# Substitutions in a nanobody directed at an Actinomycetes WD40 repeat protein

The target is a WD40 repeat domain-containing protein from Actinomycetes.

Target sequence: MNGRTMVVAVGADNALHRWDLTTQEPIGAPMTGHTDRIQTLGTATVAGRAIAVTGSDDATTRVWDLASGHQIGDPITGHHLQMVTETAGTPVAVTASEDGIRVWDLTLATR

Starting nanobody sequence: DVQLVESGGGLVHPGGSLRLSCAASGRTISDYAVGWFRQAPGKDREFVAAIGPRSDFAYYADSVQGRFTISRDNDKNSVYLQMNSLKPEDTAVYYCAANGYFYLSTSRSDYDYWGRGTQVTVSS

This is the structural model for those sequences.
Amino acid sequence: MNGRTMVVAVGADNALHRWDLTTQEPIGAPMTGHTDRIQTLGTATVAGRAIAVTGSDDATTRVWDLASGHQIGDPITGHHLQMVTETAGTPVAVTASEDGIRVWDLTLATR
Amino acid sequence: DVQLVESGGGLVHPGGSLRLSCAASGRTISDYAVGWFRQAPGKDREFVAAIGPRSDFAYYADSVQGRFTISRDNDKNSVYLQMNSLKPEDTAVYYCAANGYFYLSTSRSDYDYWGRGTQVTVSS
């Protein structure tokens, strides 16, 4: 715990926004990349690293480093984010497509 | 590339148990998501169960949930499918499959490496 309480929210600008709950001020710039409405947001901590996962009507799922505000890796295309959860101690993202589901190990996807 | 060999199939009566093994060579299986698929005569391969890379996270088809257990033994470079309370509708050739991605999948098209299969027959 780094002594900062952060709130993460989706804006009408198709971006992810971070706020410091104590000061009620924005943390950095909006995290941009999505070109349409963000429908699903989940968060997790991976090895002390706070991340967000977003699913959008632009048909992508994106992973974000909440400390830097940068996207991690390339967008995942053709899949719809269903949830971010933890199972057996492993943080995972669950996505769906026409062919089935994929369960993404976030400890690997954030490297 | 990883090579996969299934074993442990056979003939059992309904209600019986079998354990299938998927032995890997060429690469370390723990770096892969591993799935089991099965194909009954005249049907497409269908998803049975999968286990994620480097983890114990597993996902099961509804038809086998509570009866089958997938597990990993990294010392033997192997993945297992314990099949309990077997039914005639479980009769099929069972295939082990692997992918090198960061996810497990229920779709057979997401798997790049396949074994040749092992026959499981459940009959009275």

All structures and binding outcomes described here are computational predictions, and none comes from an assay.

## Variant 1: F57I

Relative to the starting design, F57I is likely beneficial for binding the target. In the binder's CDR2 loop, F57 rests against target T87 and V103. Isoleucine keeps the T87 contact and exchanges V103 for target T90 and D105, suggesting that a compact, branched side chain fits these strand residues better than a flat ring. The variant becomes the baseline, the best design so far, on which further substitutions are made.

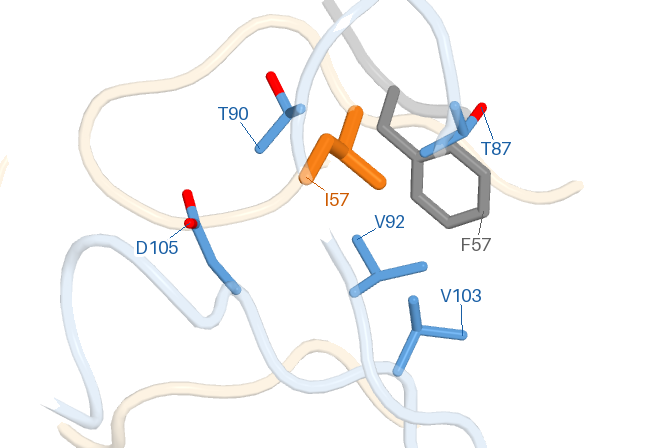
F57I, with the old side chain in gray, the new one in orange, and target T87, T90, V92, V103 and D105 in blue. Each close-up shows one of several predicted models, with close polar atoms joined by dashes; only those that persist from model to model count as bonds in the text.

## Variant 2: Y59V/F102R/Y103R/L104A

Predicted affinity for Y59V/F102R/Y103R/L104A is greatly diminished versus the baseline. Beforehand, binder Y59 in CDR2 lies against target I101. In CDR3, F102 covers target L108 and A109, Y103 meets target R102 and W104, and L104 sits on target V103.

The variant cannot be placed reliably on the target. Stripping hydrophobic surface while adding arginines near target R102 and R111 is a plausible cause, though the individual effects cannot be separated. The set is discarded.

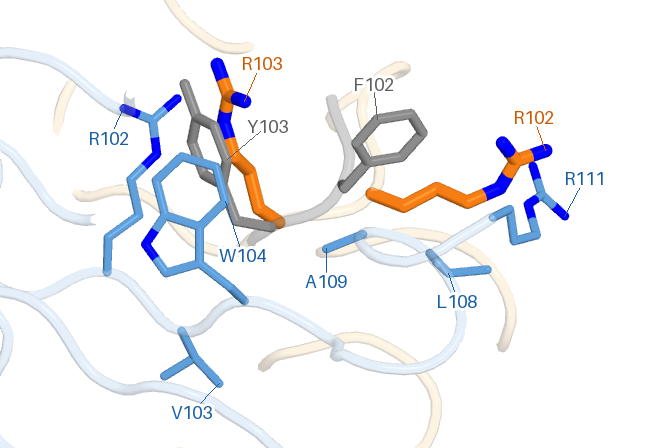
Binder Y103R and F102R with target R102, V103, W104, L108, A109 and R111.

## Variant 3: F102K

The modelled grip of the F102K variant neither tightens nor loosens appreciably. Binder F102 forms a backbone hydrogen bond with target D105 besides covering the helical residues L108 and A109, whereas lysine only grazes this region. The thinner contacts do not explain the even outcome, but the ring appears dispensable. The baseline keeps F102.

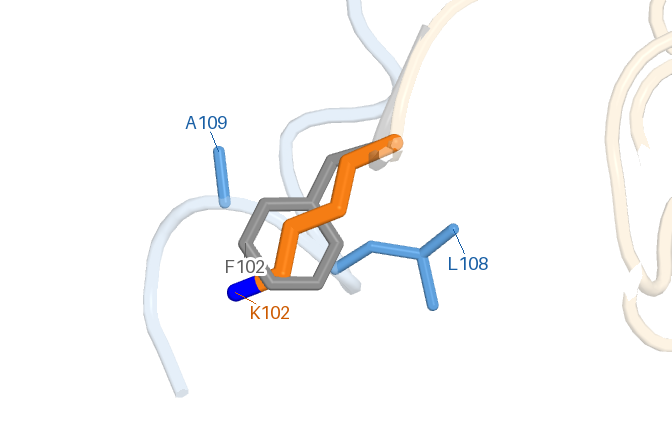
F102K beside target L108 and A109.

## Variant 4: R54G

R54G is likely neutral for binding relative to the baseline. Binder R54 in CDR2 holds a positive charge close to target R111. Glycine removes that pairing and makes no lasting contact, while neighboring binder S55 gains a hydrogen bond to target D105. Both changes look favorable, yet they bring no clear predicted gain, and the substitution is not adopted here.

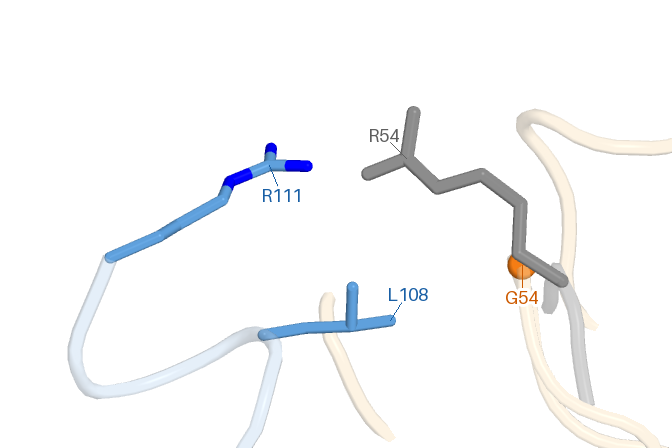
R54G beside target L108 and R111.

## Variant 5: P53S/R54G/N99L/F102K

With P53S/R54G/N99L/F102K, predicted affinity improves over the baseline. Binder P53 leans on target L108, whereas S53 only brushes L108 and D105. R54G again removes the charge near target R111, and the bond from binder S55 to target D105 reappears. Binder K102 keeps the backbone bond to D105, and position 99 in CDR3 makes no stable contact as either residue.

R54G and F102K are each neutral alone, so the gain may arise from the other two substitutions or from the combination. All four enter the baseline.

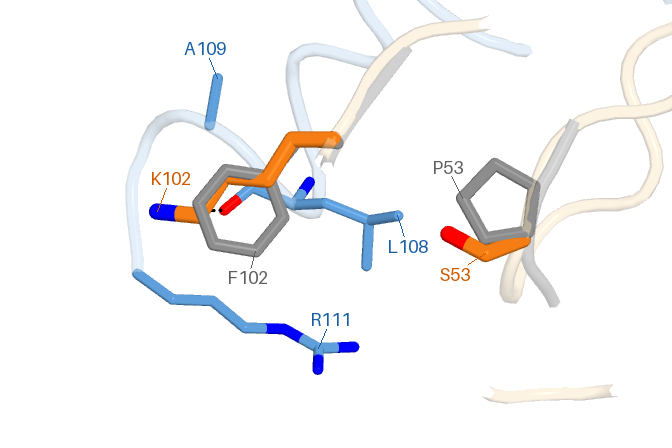
F102K and P53S with target L108, A109 and R111.

## Variant 6: Y59R/K102M/Y103M/T106F

The predicted grip of the Y59R/K102M/Y103M/T106F variant loosens sharply, and no dependable binding arrangement emerges. In the baseline, binder Y59 and T106 both contact target I101, and T106 also hydrogen-bonds to its backbone. Arginine brings charge to this nonpolar residue, phenylalanine may crowd it, and Y103M removes the ring beside target R102 and W104. Any of the four substitutions could contribute, and none is kept.

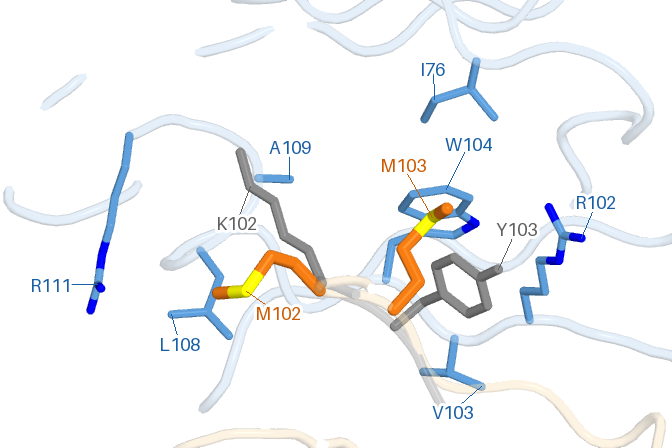
K102M and Y103M laid onto the earlier design's pose, with target I76, R102, V103, W104, L108, A109 and R111.

## Variant 7: I29V

I29V is expected to be neutral for binding relative to the baseline. This CDR1 position has no persistent target contact before or after, so a slightly shorter hydrophobic side chain probably goes unnoticed at the interface. I29 stays.

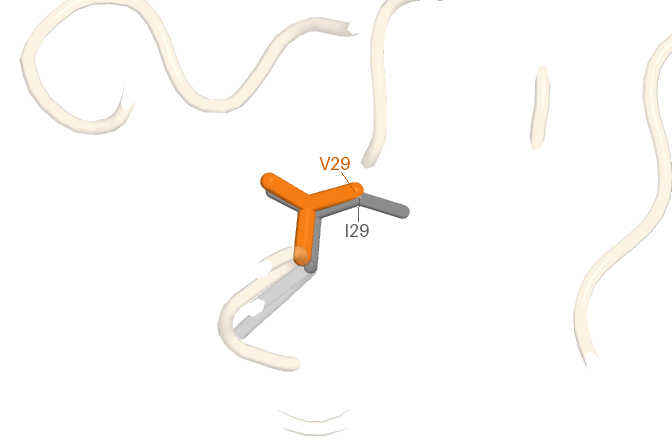
I29V, with no target residue near enough to be drawn.

## Variant 8: A58T

With A58T, predicted affinity is retained from the baseline. Neither residue at this CDR2 position engages the target steadily. Adjacent binder I57 picks up a contact with target V103, but without evident benefit, and the baseline is unchanged.

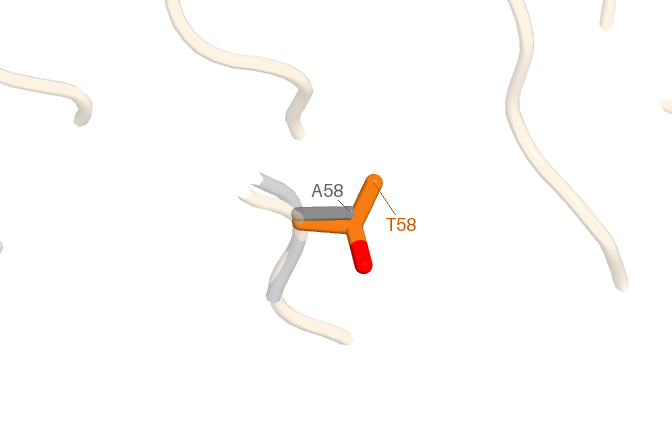
A58T, with no target residue close enough to show.

## Variant 9: L99N/K102F/Y103W/L104W

The computed grip of the L99N/K102F/Y103W/L104W variant loosens greatly, and its position on the target becomes uncertain. Two substitutions restore starting residues, while the tryptophans enlarge side chains in the middle of the CDR3 contact segment. In the baseline, the backbones of binder K102, L104 and T106 pair with those of target D105, V103 and I101, much like neighboring strands in a sheet. Such close pairing may leave little room for larger rings. The set is dropped.

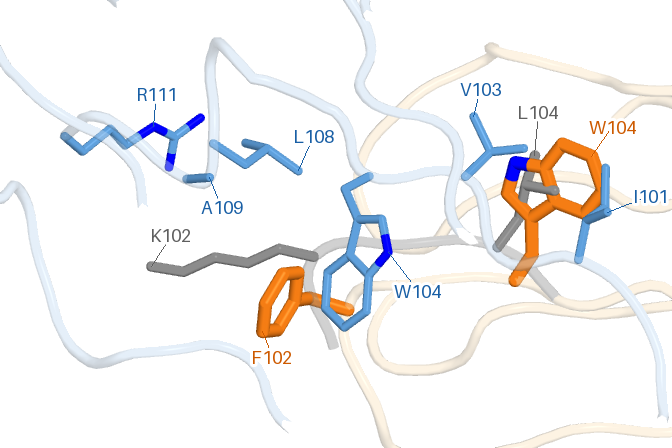
Binder K102F and L104W with target I101, V103, W104, L108, A109 and R111.

## Variant 10: Y103W/L104W

Relative to the baseline, Y103W/L104W is likely highly detrimental to binding. Binder Y103 and L104 normally cover target R102, V103 and W104, but the tryptophan pair yields no trustworthy model of the complex. These two substitutions thus suffice for a large loss without the reversions at binder positions 99 and 102, possibly through excess bulk. Neither is retained.

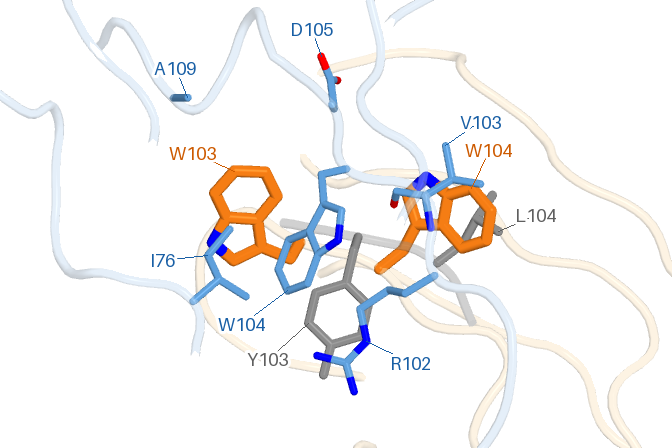
Binder Y103W and L104W with target I76, R102, V103, W104, D105 and A109.

## Variant 11: K102I

Predicted affinity for K102I is diminished versus the baseline. Isoleucine gains packing against target W104, L108 and A109 but loses the backbone bond to target D105. Branching close to the main chain may hinder a geometry that both lysine and phenylalanine can adopt. The missing bond is unlikely to be the whole explanation, since variant 3 loses it without penalty. K102 is kept.

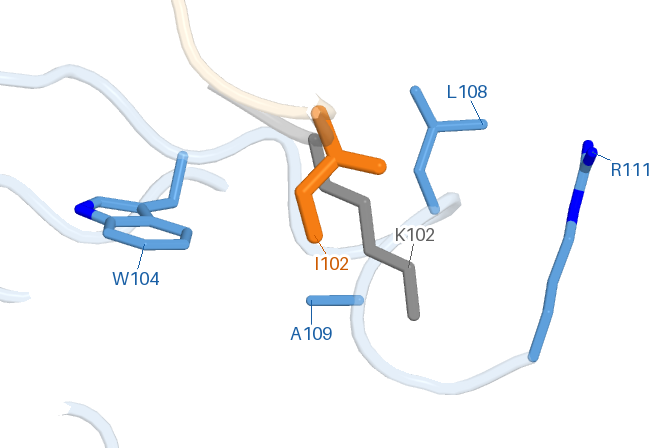
K102I beside target W104, L108, A109 and R111.

## Variant 12: Y103W

The modelled grip of the Y103W variant loosens severely. Tryptophan contacts target R102 and W104 as tyrosine does, but neighboring binder K102 loses its backbone bond to target D105. The larger ring may therefore occupy the site at the cost of shifting the loop. Y103 remains in the baseline.

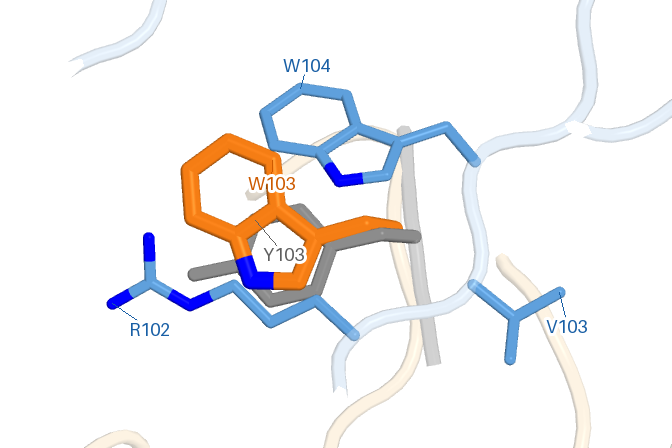
Y103W against target R102, V103 and W104.

## Variant 13: L104N/S105G/S107K/D110G

L104N/S105G/S107K/D110G is likely very detrimental to binding relative to the baseline, and gives no reliable complex. Within CDR3, L104N puts a polar amide where leucine meets target V103, and D110G removes the salt bridge to target R102. S105G may add flexibility at a position that only skims the target. S107K introduces a positive charge at the position facing target D99, but any attraction evidently fails to compensate. The loss cannot be assigned to one substitution, and all are discarded.

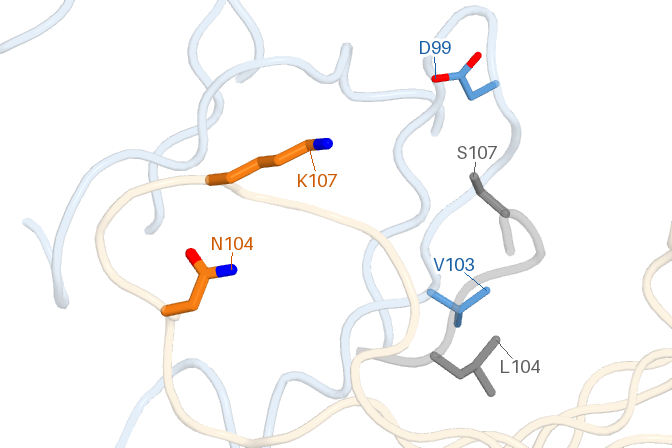
L104N and S107K laid onto the earlier design's pose, with target D99 and V103.

## Variant 14: K102F/Y103W

With K102F/Y103W, computed affinity falls far below the baseline. Binder W103 still meets target R102 and W104, and binder F102 lies against target W104, L108 and A109, but the backbone bond to target D105 is absent. Added hydrophobic contact at position 102 does not rescue Y103W, and the baseline stands.

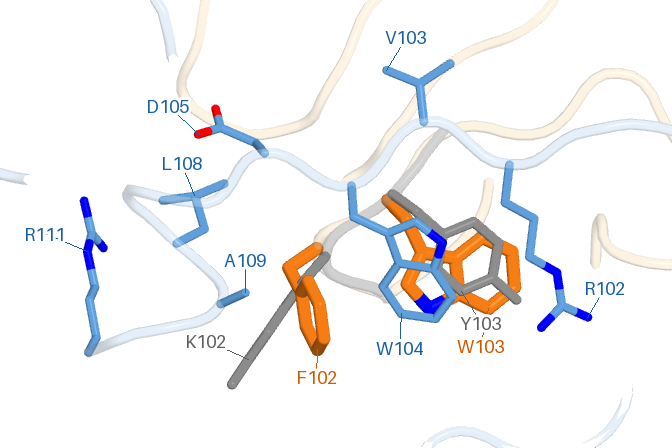
K102F and Y103W with target R102, V103, W104, D105, L108, A109 and R111.

## Variant 15: Y59F/Y103M/T106Y/D110E

The grip of the Y59F/Y103M/T106Y/D110E variant is predicted to loosen drastically, leaving no well-defined binding mode. Y59F keeps the ring that faces target I101, and D110E keeps the charge that pairs with target R102. Y103M and T106Y are less conservative and echo variant 6, which also combines methionine at binder position 103 with an aromatic residue at 106. They are the likelier causes, although neither is tested alone. The set is not adopted.

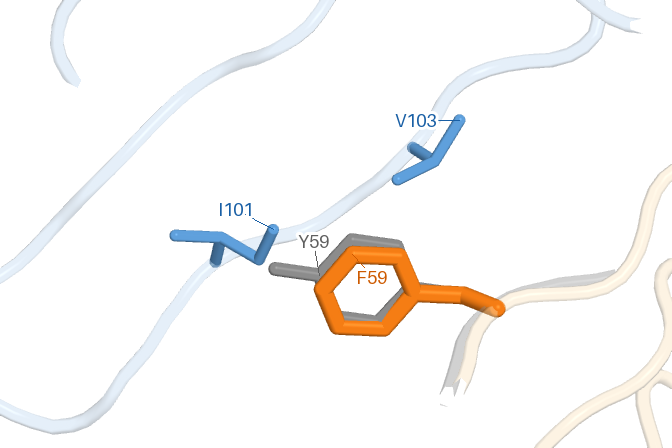
Y59F laid onto the earlier design's pose, with target I101 and V103.

## Variant 16: A58T/Y101G

Relative to the baseline, A58T/Y101G is likely beneficial for binding. Binder position 58 still makes no stable contact, and in CDR3 a tyrosine with none gives way to a glycine that just grazes target L108. The new interactions lie elsewhere: binder S55 hydrogen-bonds to target T107, and binder I57 reaches target V103.

A58T alone produces that I57 contact and is neutral, which points to Y101G, by itself or together with T58. Removing the ring may let the loops settle more closely on the target. Both substitutions are carried forward.

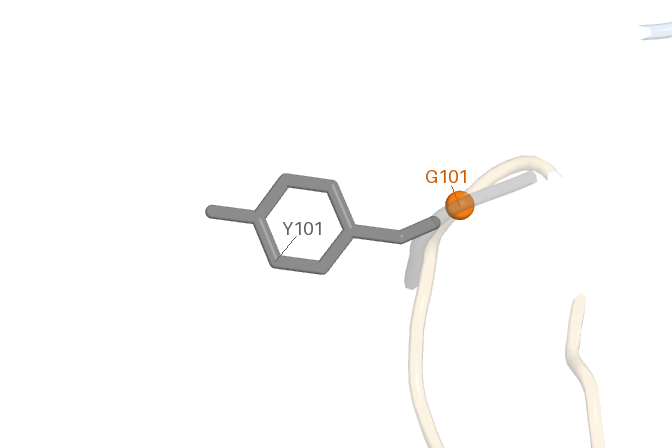
Y101G, with no target residue near enough to be drawn.

## Variant 17: Y103W

Predicted affinity for Y103W is diminished versus the updated baseline. Both rings contact target R102 and W104, so the contacts do not explain the loss. The penalty is smaller than in variant 12, but tyrosine is preferred in both backgrounds and is kept.

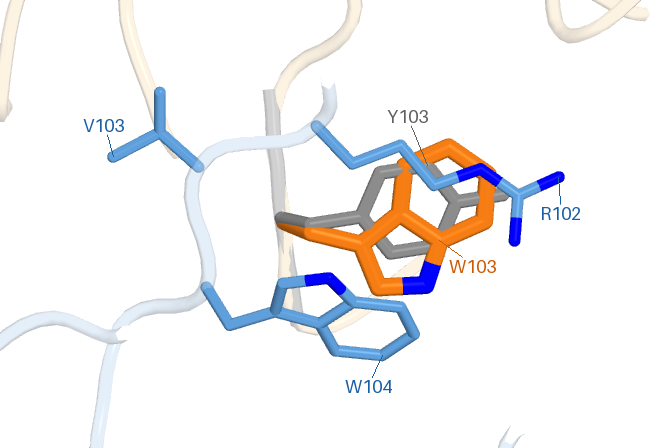
Y103W with target R102, V103 and W104.

## Final design

The best design overall is variant 16, which carries P53S/R54G/F57I/A58T/N99L/Y101G/F102K and is predicted to bind far better than the starting nanobody.

Final sequence: DVQLVESGGGLVHPGGSLRLSCAASGRTISDYAVGWFRQAPGKDREFVAAIGSGSDITYYADSVQGRFTISRDNDKNSVYLQMNSLKPEDTAVYYCAALGGKYLSTSRSDYDYWGRGTQVTVSS

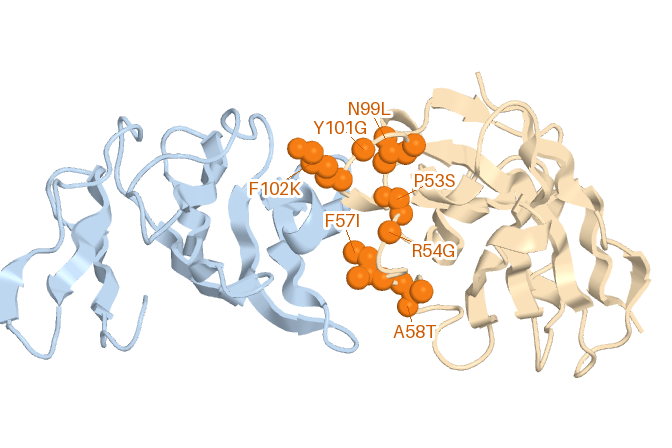
The final complex, with the target in pale blue, the binder in pale orange, and side chains that differ from the start as orange spheres.

## What the predictions favor

The predictions favor a CDR3 that pairs its backbone with the target strand, through binder positions 102, 104 and 106 opposite target D105, V103 and I101. Position 102 accepts lysine or phenylalanine, and position 103 prefers tyrosine to tryptophan against target R102 and W104. The best design also keeps a hydrophobic L104 on target V103, Y59 and a small T106 on target I101, S107 beside target D99, and an acidic D110 paired with target R102. Those five binder residues are changed only in combinations, so their individual requirements are less certain.

In CDR2, the models favor isoleucine at 57, which in the final design contacts target T87, T90, V92, V103 and D105, alongside a serine at 55 that hydrogen-bonds to target D105 and T107. Small residues at binder positions 53, 54 and 101 accompany predicted gains, as do T58 and L99, though only in combination.

The changes to avoid are tryptophan at binder position 103, isoleucine at 102, and simultaneous replacement of several contact residues between 103 and 110. Extra side-chain packing at position 102 brings no predicted benefit when the backbone pairing is lost.